The target is a bacterial SCP2 domain-containing protein, possibly one domain of a longer chain, and the binder is a nanobody. Everything said here about structures and binding comes from computational prediction rather than measurement.

Target sequence: MTAATRAPSAQAWADAFAEASNTDPEIQAHGKYFTCSYLLDATERSYVVEVQSGRVTNVAVDPGPLDVAYDFAIRASAETWRGFGEPVPAPMFHGIWAATFQRDMRLEGKVLVLMQNLRCITRQIELLRVVGAPV

Starting nanobody: QVQLQESGGGVVGPGGSLRLACAFSGRTSSIFLAAWFRQTPGEERDFVAAILWEDGFASYGDFVEGRFTITRDNAKNTVNLQMNFLKPEDTADYYCAAKPRLSATGDTDYWGQGTQVTVSS

Structure prediction before any mutation:
């Protein structure tokens, strides 16, 4: 009846995000070298996204502290992430830089890896307008 | 703390160039990320460019289209924005910003006072 260990909506989000990313023409066109792992942290909910050559190979929901490994983290409040999930987001939510400098978004870890893949990561963040916020 | 001061703004014709500078003072060793934003009256600030302080790796807003270059000079504690092929729609107040590495949620990023760029025919 219920999911074994996680809320069905979180796993449904993880599956939808992977599908949206894996079928996105821009990521398919530009993602040849897009290989990394990263944490999407919304405070009360988190996901580790694993990407291999432009394909999301896994999205782990609420990974335990000892079972999480990633190159970098993008952390923000649920409220900030909900801004990215609006169908027509305010300009503040058109990319991570405005949120990083003008809201509570934080970039942690190997941020160089984030910046080297920024085109594809920005596109993944834009897909939140369709998939919904990772809250 | 860190204080930021922009300079280099002014009036230029379409197609012209300007170089903005942002001087950091105070405890600048904590700076991890620097950026330029711009704002027109009545609108929110738009992202222009960002640079990782240590690595010099840069990222740009889509409207830049290869016309601007952000650089930093660790020795002079400055971040610069070279703006080429300026268009009337680039007219705005330009602000530099800096983010320290160990900011917690809610910590204040550092912002300059702004420098006006006007592109008019």
């Amino acid at each position: 009846m219920t999911a074994a260990t996680r809320a069905p909506s979180a796993q449904a989000w993880a599956d939808a995000f992977a599908e949206a990313s894996n079928t996105d023409p821009e990521i398919q066109a530009h993602g040849k070298y897009f290989t990394c792992s990263y944490l999407l942290d919304a405070t009360e909910r988190s996901y580790v996204v694993e990407v291999q050559s432009g394909r999301v190979t896994n999205v782990a929901v609420d990974p335990g502290p000892l079972d999480v490994a990633y190159d970098f983290a993008i952390r923000a409040s649920a409220e900030t992430w909900r801004g990215f999930g609006e169908p027509v987001p305010a300009p503040m939510f058109h990319g991570i830089w405005a949120a990083t400098f003008q809201r509570d978004m934080r970039l942690e870890g190997k941020v160089l890896v984030l910046m080297q893949n920024l085109r594809c990561i920005t596109r993944q963040i834009e897909l939140l307008r369709v998939v919904g916020a990772p809250v | 703390q860190v204080q930021l001061q922009e300079s280099g703004g002014g009036v230029v014709g379409p197609g012209g160039s300007l170089r903005l500078a942002c001087a950091f003072s105070g405890r600048t060793s904590s700076i991890f990320l620097a950026a330029w934003f711009r704002q027109t009256p009545g609108e929110e600030r738009d992202f222009v460019a960002a640079i990782l302080w240590e690595d010099g790796f840069a990222s740009y807003g889509d409207f830049v289209e290869g016309r601007f270059t952000i650089t930093r000079d660790n020795a002079k504690n400055t971040v610069n924005l070279q703006m080429n092929f300026l268009k009337p729609e680039d007219t705005a107040d330009y602000y530099c910003a800096a983010k320290p590495r160990l900011s917690a949620t809610g910590d204040t990023d550092y912002w300059g006072q702004g420098t006006q760029v006007t592109v008019s025919s």

The site is mostly helical and largely hydrophobic, running from target W97, A98, T100, F101 and Q102 to V111, L112, M115, Q116 and L118, with R106 and L107 on a strand between them. Both chains are numbered sequentially, without antibody numbering conventions. All substitutions are in the binder, and each candidate is made from and compared with the running best.

## Candidate 1: G106R

G106, in CDR3, has no steady target contact. Replacing it with arginine is predicted to destabilize the complex. Arginine finds no lasting partner either, so the cost may lie in losing glycine's backbone freedom.

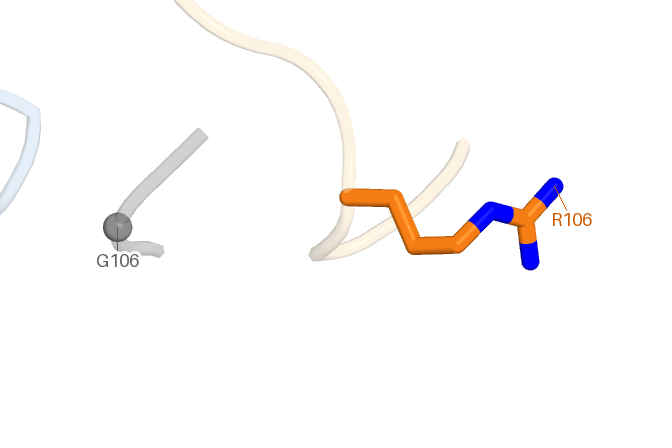
G106R with the old binder laid onto the new pose, in the close-up colours of gray for the old side chain, orange for the new and blue for target residues, none of which is near enough to draw here. Here and below, any dashes link polar atoms that lie close in one sampled model; only those that persist from model to model count as bonds in the text.

## Candidate 2: F32Y

F32, in CDR1, packs against target V111. Predicted stability is essentially unchanged with tyrosine. Y32 trades that packing for a hydrogen bond to the backbone of target L107, while binder S59 loses its hydrogen bond to target W97. The gains and losses may cancel.

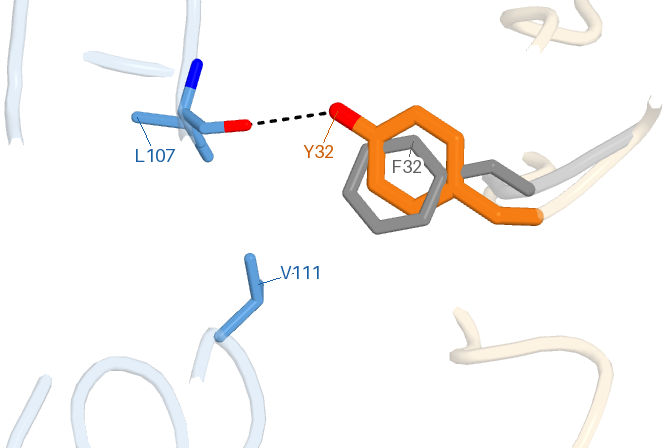
F32Y beside target L107 and V111.

## Candidate 3: L52F

L52, in CDR2, sits against target V111, L112 and M115. Phenylalanine is predicted to destabilize the complex. The ring only grazes M115, suggesting that it cannot fit where leucine does. Binder S59 slips off target W97, and new framework contacts, including a salt bridge from binder E44 to target R103, do not compensate.

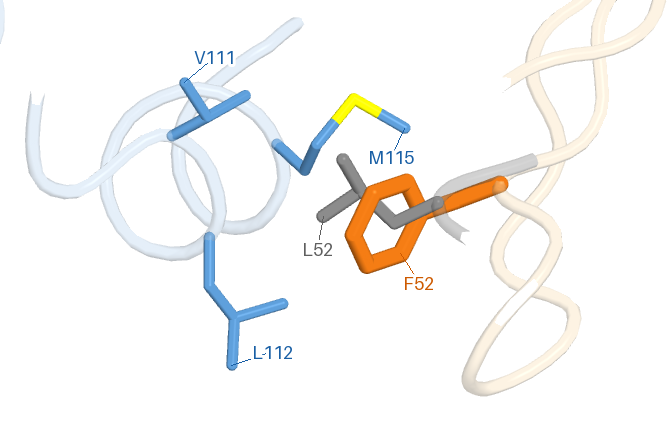
L52F beside target V111, L112 and M115.

## Candidate 4: K99S

K99, in CDR3, hydrogen-bonds to the backbone of target T100 and packs against T100 and F101. The prediction for serine is a strongly destabilized complex, with no reliable binding pose. Serine is probably too short to supply either the packing or the bond.

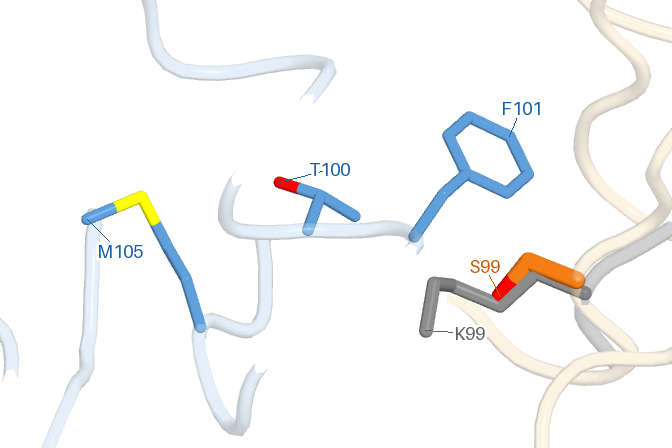
K99S beside target T100, F101 and M105.

## Candidate 5: D109E

D109, in CDR3, only brushes target T100 and F101. Glutamate is predicted to stabilize the complex, and this candidate becomes the running best. E109 still just skims F101, but binder L102 now packs against target R106. The benefit may therefore be indirect, through how CDR3 settles.

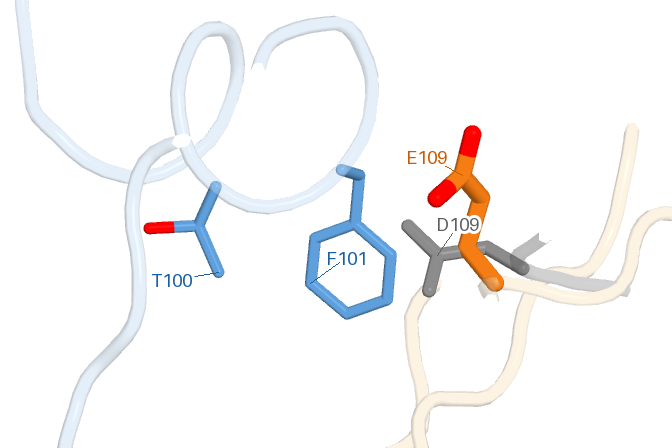
D109E beside target T100 and F101.

## Candidate 6: D107A/E109Y

In CDR3, D107 rests against target R106 and E109 skims target F101. Together the substitutions are predicted to destabilize the complex sharply. Y109 packs against target F101 and Q102, but A107 has no steady contact, and binder D55 and L102 lose target L112 and R106, respectively. The ring may shift the binder, though this pair cannot show which substitution is responsible.

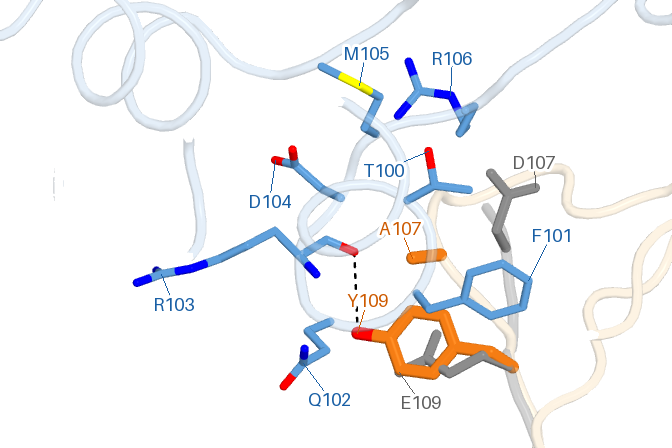
D107A/E109Y beside the target stretch from T100 to R106.

## Candidate 7: F57R

F57, in CDR2, covers target L112, M115 and Q116. A large predicted destabilization follows its replacement. Arginine keeps M115 and Q116 but leaves L112, while binder L52 loses target V111 and binder D55 loses L112. A flexible, charged side chain seems a poor cover for this hydrophobic patch, even though binder E44 gains a salt bridge to target R103.

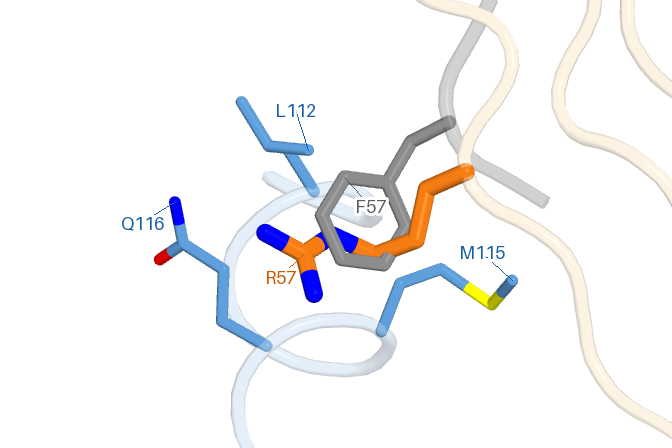
F57R beside target L112, M115 and Q116.

## Candidate 8: E109F

E109 lies at the edge of target F101, hardly touching it. Phenylalanine is predicted to destabilize the complex greatly. It does pack against F101, so the contacts do not explain the loss. Together with E109Y, the result suggests that a ring is poorly accommodated here.

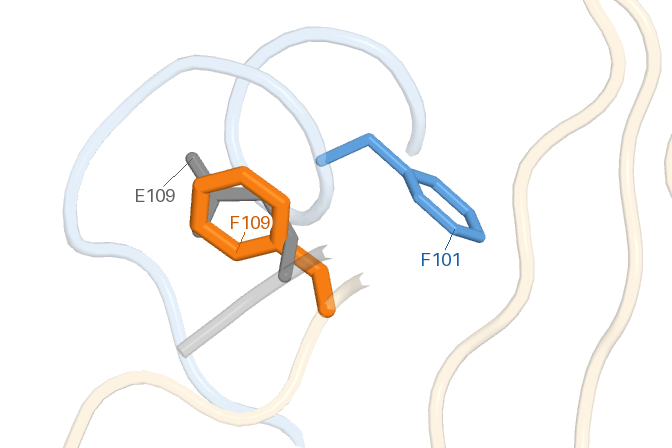
E109F beside target F101.

## Candidate 9: D107Y

D107 lies against target R106. Tyrosine leaves predicted stability about the same. Y107 makes no steady contact, which suggests that the aspartate's contact contributes little.

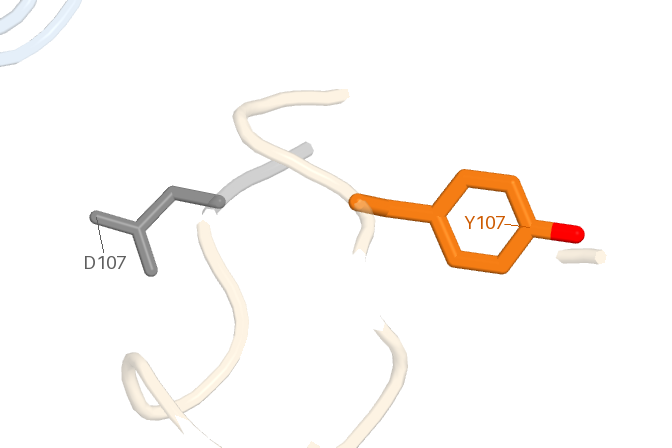
D107Y with the old binder laid onto the new pose and no target residue near enough to draw.

## Candidate 10: F57Y

F57 lies across target L112, M115 and Q116. The complex is predicted to be about as stable with tyrosine. Y57 keeps the same partners, so the ring appears to matter and the hydroxyl to be merely tolerated.

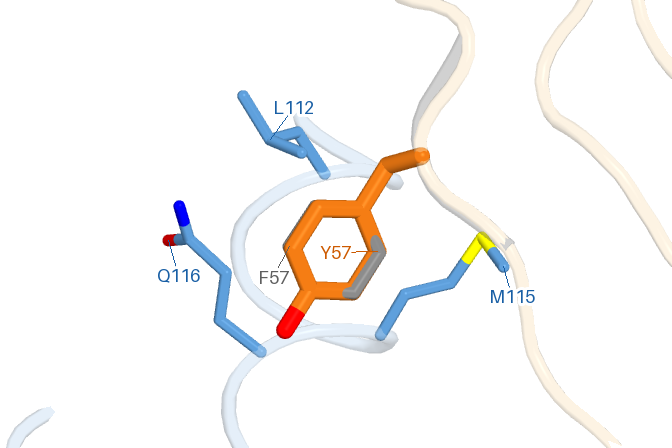
F57Y beside target L112, M115 and Q116.

## Candidate 11: L52I/L102P

L52 contacts target V111, L112 and M115, and L102 in CDR3 contacts target R106 and E108. This pair is predicted to destabilize the complex. I52 keeps leucine's partners, but P102 only grazes E108, and binder D55 loses target L112. Proline's shorter reach and rigid backbone could be responsible, though isoleucine's different branching cannot be ruled out.

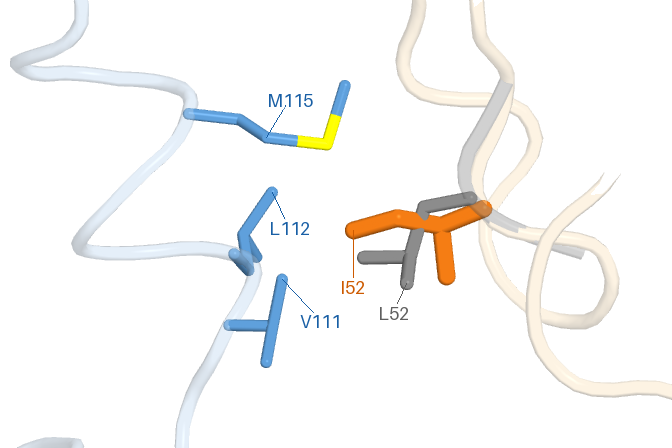
L52I beside target V111, L112 and M115.

## Candidate 12: K99Y

K99 provides the hydrogen bond to the target T100 backbone and packs against T100 and F101. Tyrosine is predicted to destabilize the complex severely, and no dependable pose emerges. Since small serine also fares badly, the position probably needs both a suitable size and a well-placed donor.

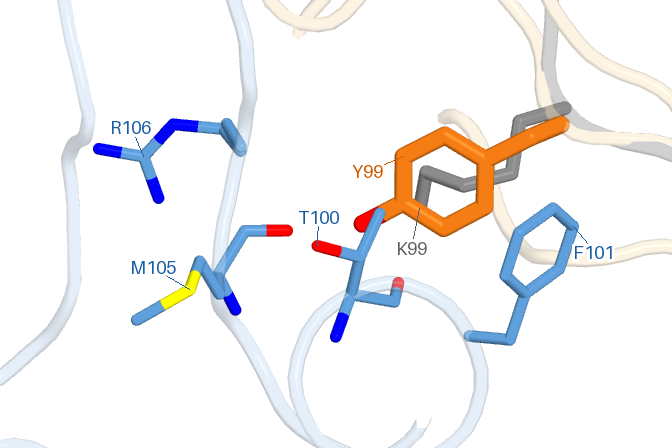
K99Y laid onto the earlier design's pose, beside target T100, F101, M105 and R106.

## Candidate 13: L52F

L52 still packs against target V111, L112 and M115, now in a binder carrying E109. Here the predicted destabilization from phenylalanine is large, and the binder has no convincing pose. Seeing a loss in both backgrounds supports the idea that the ring is too bulky.

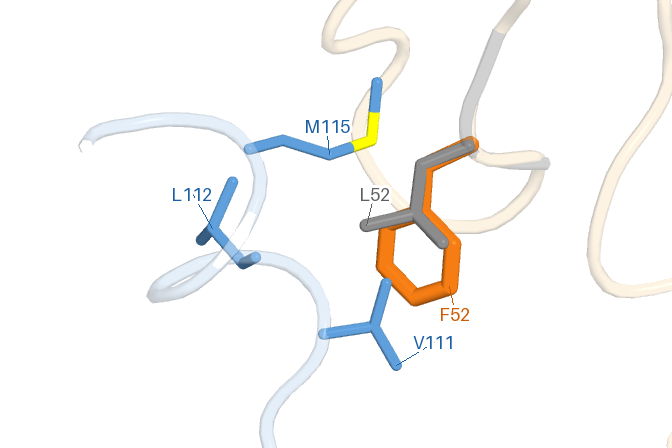
L52F laid onto the earlier design's pose, beside target V111, L112 and M115.

## Candidate 14: D107E

D107 packs against target R106. Lengthening it to glutamate makes no appreciable difference to predicted stability. E107 only brushes R106, and binder L102 loses its packing there. R106 thus seems peripheral, which weakens the case that this packing explains the gain from D109E.

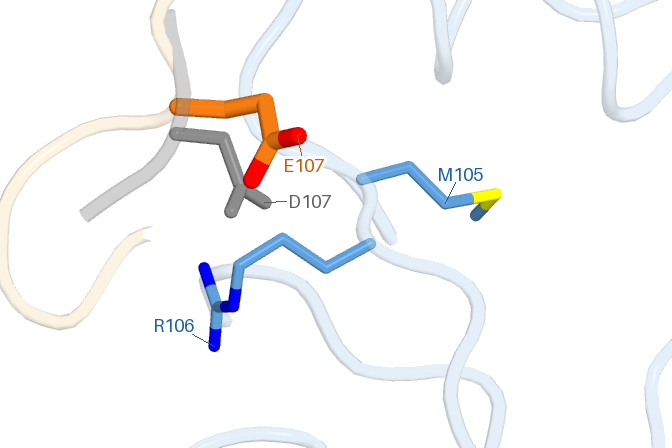
D107E beside target M105 and R106.

## Candidate 15: A50V

A50, in CDR2, touches target W97. Valine is predicted to stabilize the complex and joins E109 in the running best. V50 reaches both W97 and F101, probably filling space beside these rings that alanine leaves empty. That apparently outweighs binder S59 losing its packing on W97.

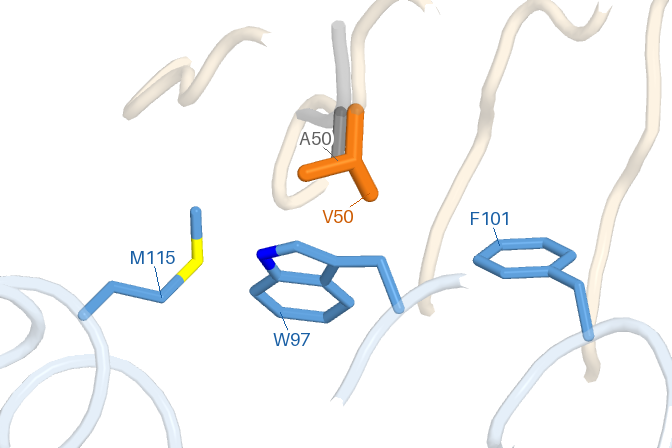
A50V beside target W97, F101 and M115.

## Candidate 16: S59N/K99H

S59, in CDR2, lightly touches target W97, M115 and L118, while K99 holds target T100 and F101. The pair is roughly neutral for predicted stability and is not carried forward. N59 hydrogen-bonds to the M115 backbone and packs against M115 and L118. H99 preserves lysine's hydrogen bond and packing and adds target R106, while binder L52 loses target V111. Histidine seems able to fill lysine's role, although N59 could be masking a cost.

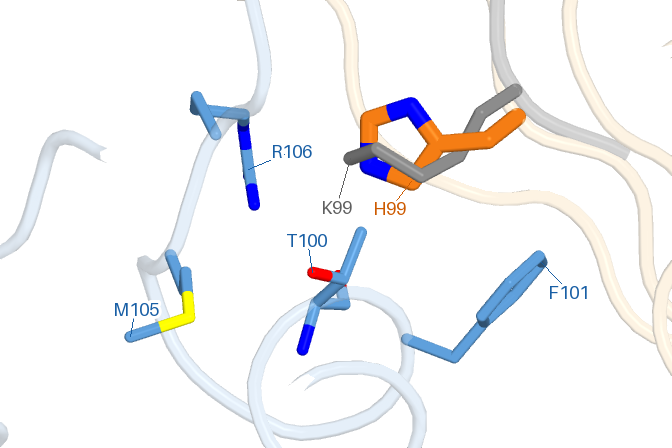
K99H beside target T100, F101, M105 and R106.

## Candidate 17: D107Y

In the running best, which now carries V50, D107 has no steady target contact. Tyrosine again leaves predicted stability much as it was. It makes no lasting contact either, consistent with a position at the margin of the interface.

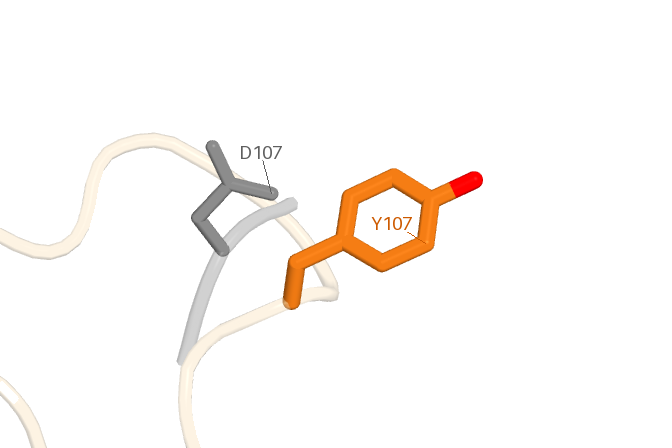
D107Y with no target residue near enough to draw.

## Candidate 18: F32Q/E109T

F32 packs against target V111, and E109 skims target F101. The combination is predicted to stabilize the complex and becomes the running best. Q32 hydrogen-bonds to the backbone of target L107, while T109 packs against F101 and hydrogen-bonds to its backbone. Both plausibly satisfy exposed backbone groups, but neither can be credited alone, especially as Y32 also bonds to the L107 backbone without a net gain.

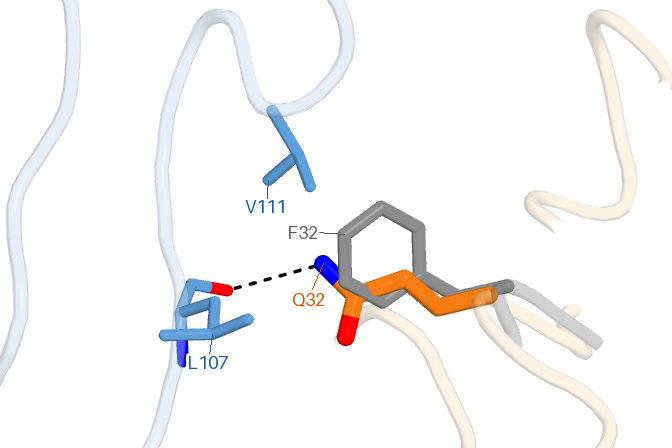
F32Q beside target L107 and V111.

## The resulting design

The best design overall carries F32Q/A50V/D109T. Its modelled interface is confident, and the complex is predicted to be far more stable than the starting one.

Final nanobody: QVQLQESGGGVVGPGGSLRLACAFSGRTSSIQLAAWFRQTPGEERDFVAVILWEDGFASYGDFVEGRFTITRDNAKNTVNLQMNFLKPEDTADYYCAAKPRLSATGDTTYWGQGTQVTVSS

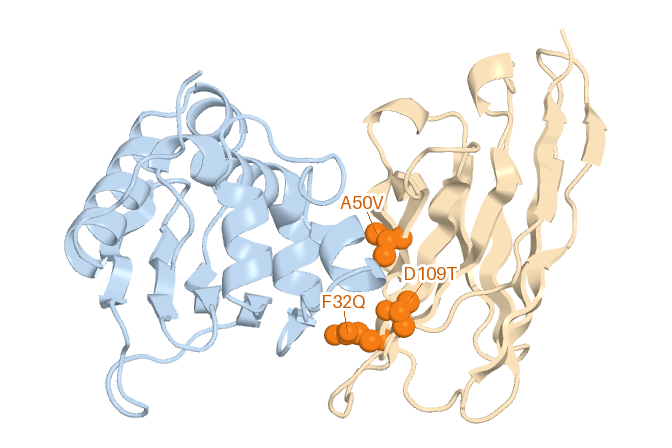
The whole final complex, with the target pale blue, the binder pale orange and the side chains that differ from the start as orange spheres.

## What this target wants

The predictions favor close hydrophobic packing around target W97 and F101. Binder L33, A35, F37, F47, A97 and W111 supply much of it, though none is varied here, and valine at 50 improves on alanine. Against target V111, L112, M115 and Q116, they favor leucine at binder position 52 and phenylalanine or tyrosine at 57.

Polar side chains appear most useful where they reach target backbone. Binder position 99 favors a donor that bonds to T100 while packing against F101: lysine, or possibly histidine, seen only with N59. Glutamine at 32 and threonine at 109 are favored as a pair, bonding to target L107 and F101, while binder position 107 tolerates aspartate, glutamate or tyrosine.

The predictions argue against phenylalanine at binder position 52, arginine at 57 or 106, serine or tyrosine at 99, aromatic rings at 109, and the L52I/L102P combination. Across these candidates, added contacts count for little in the predictions when the existing hydrophobic fit is disturbed.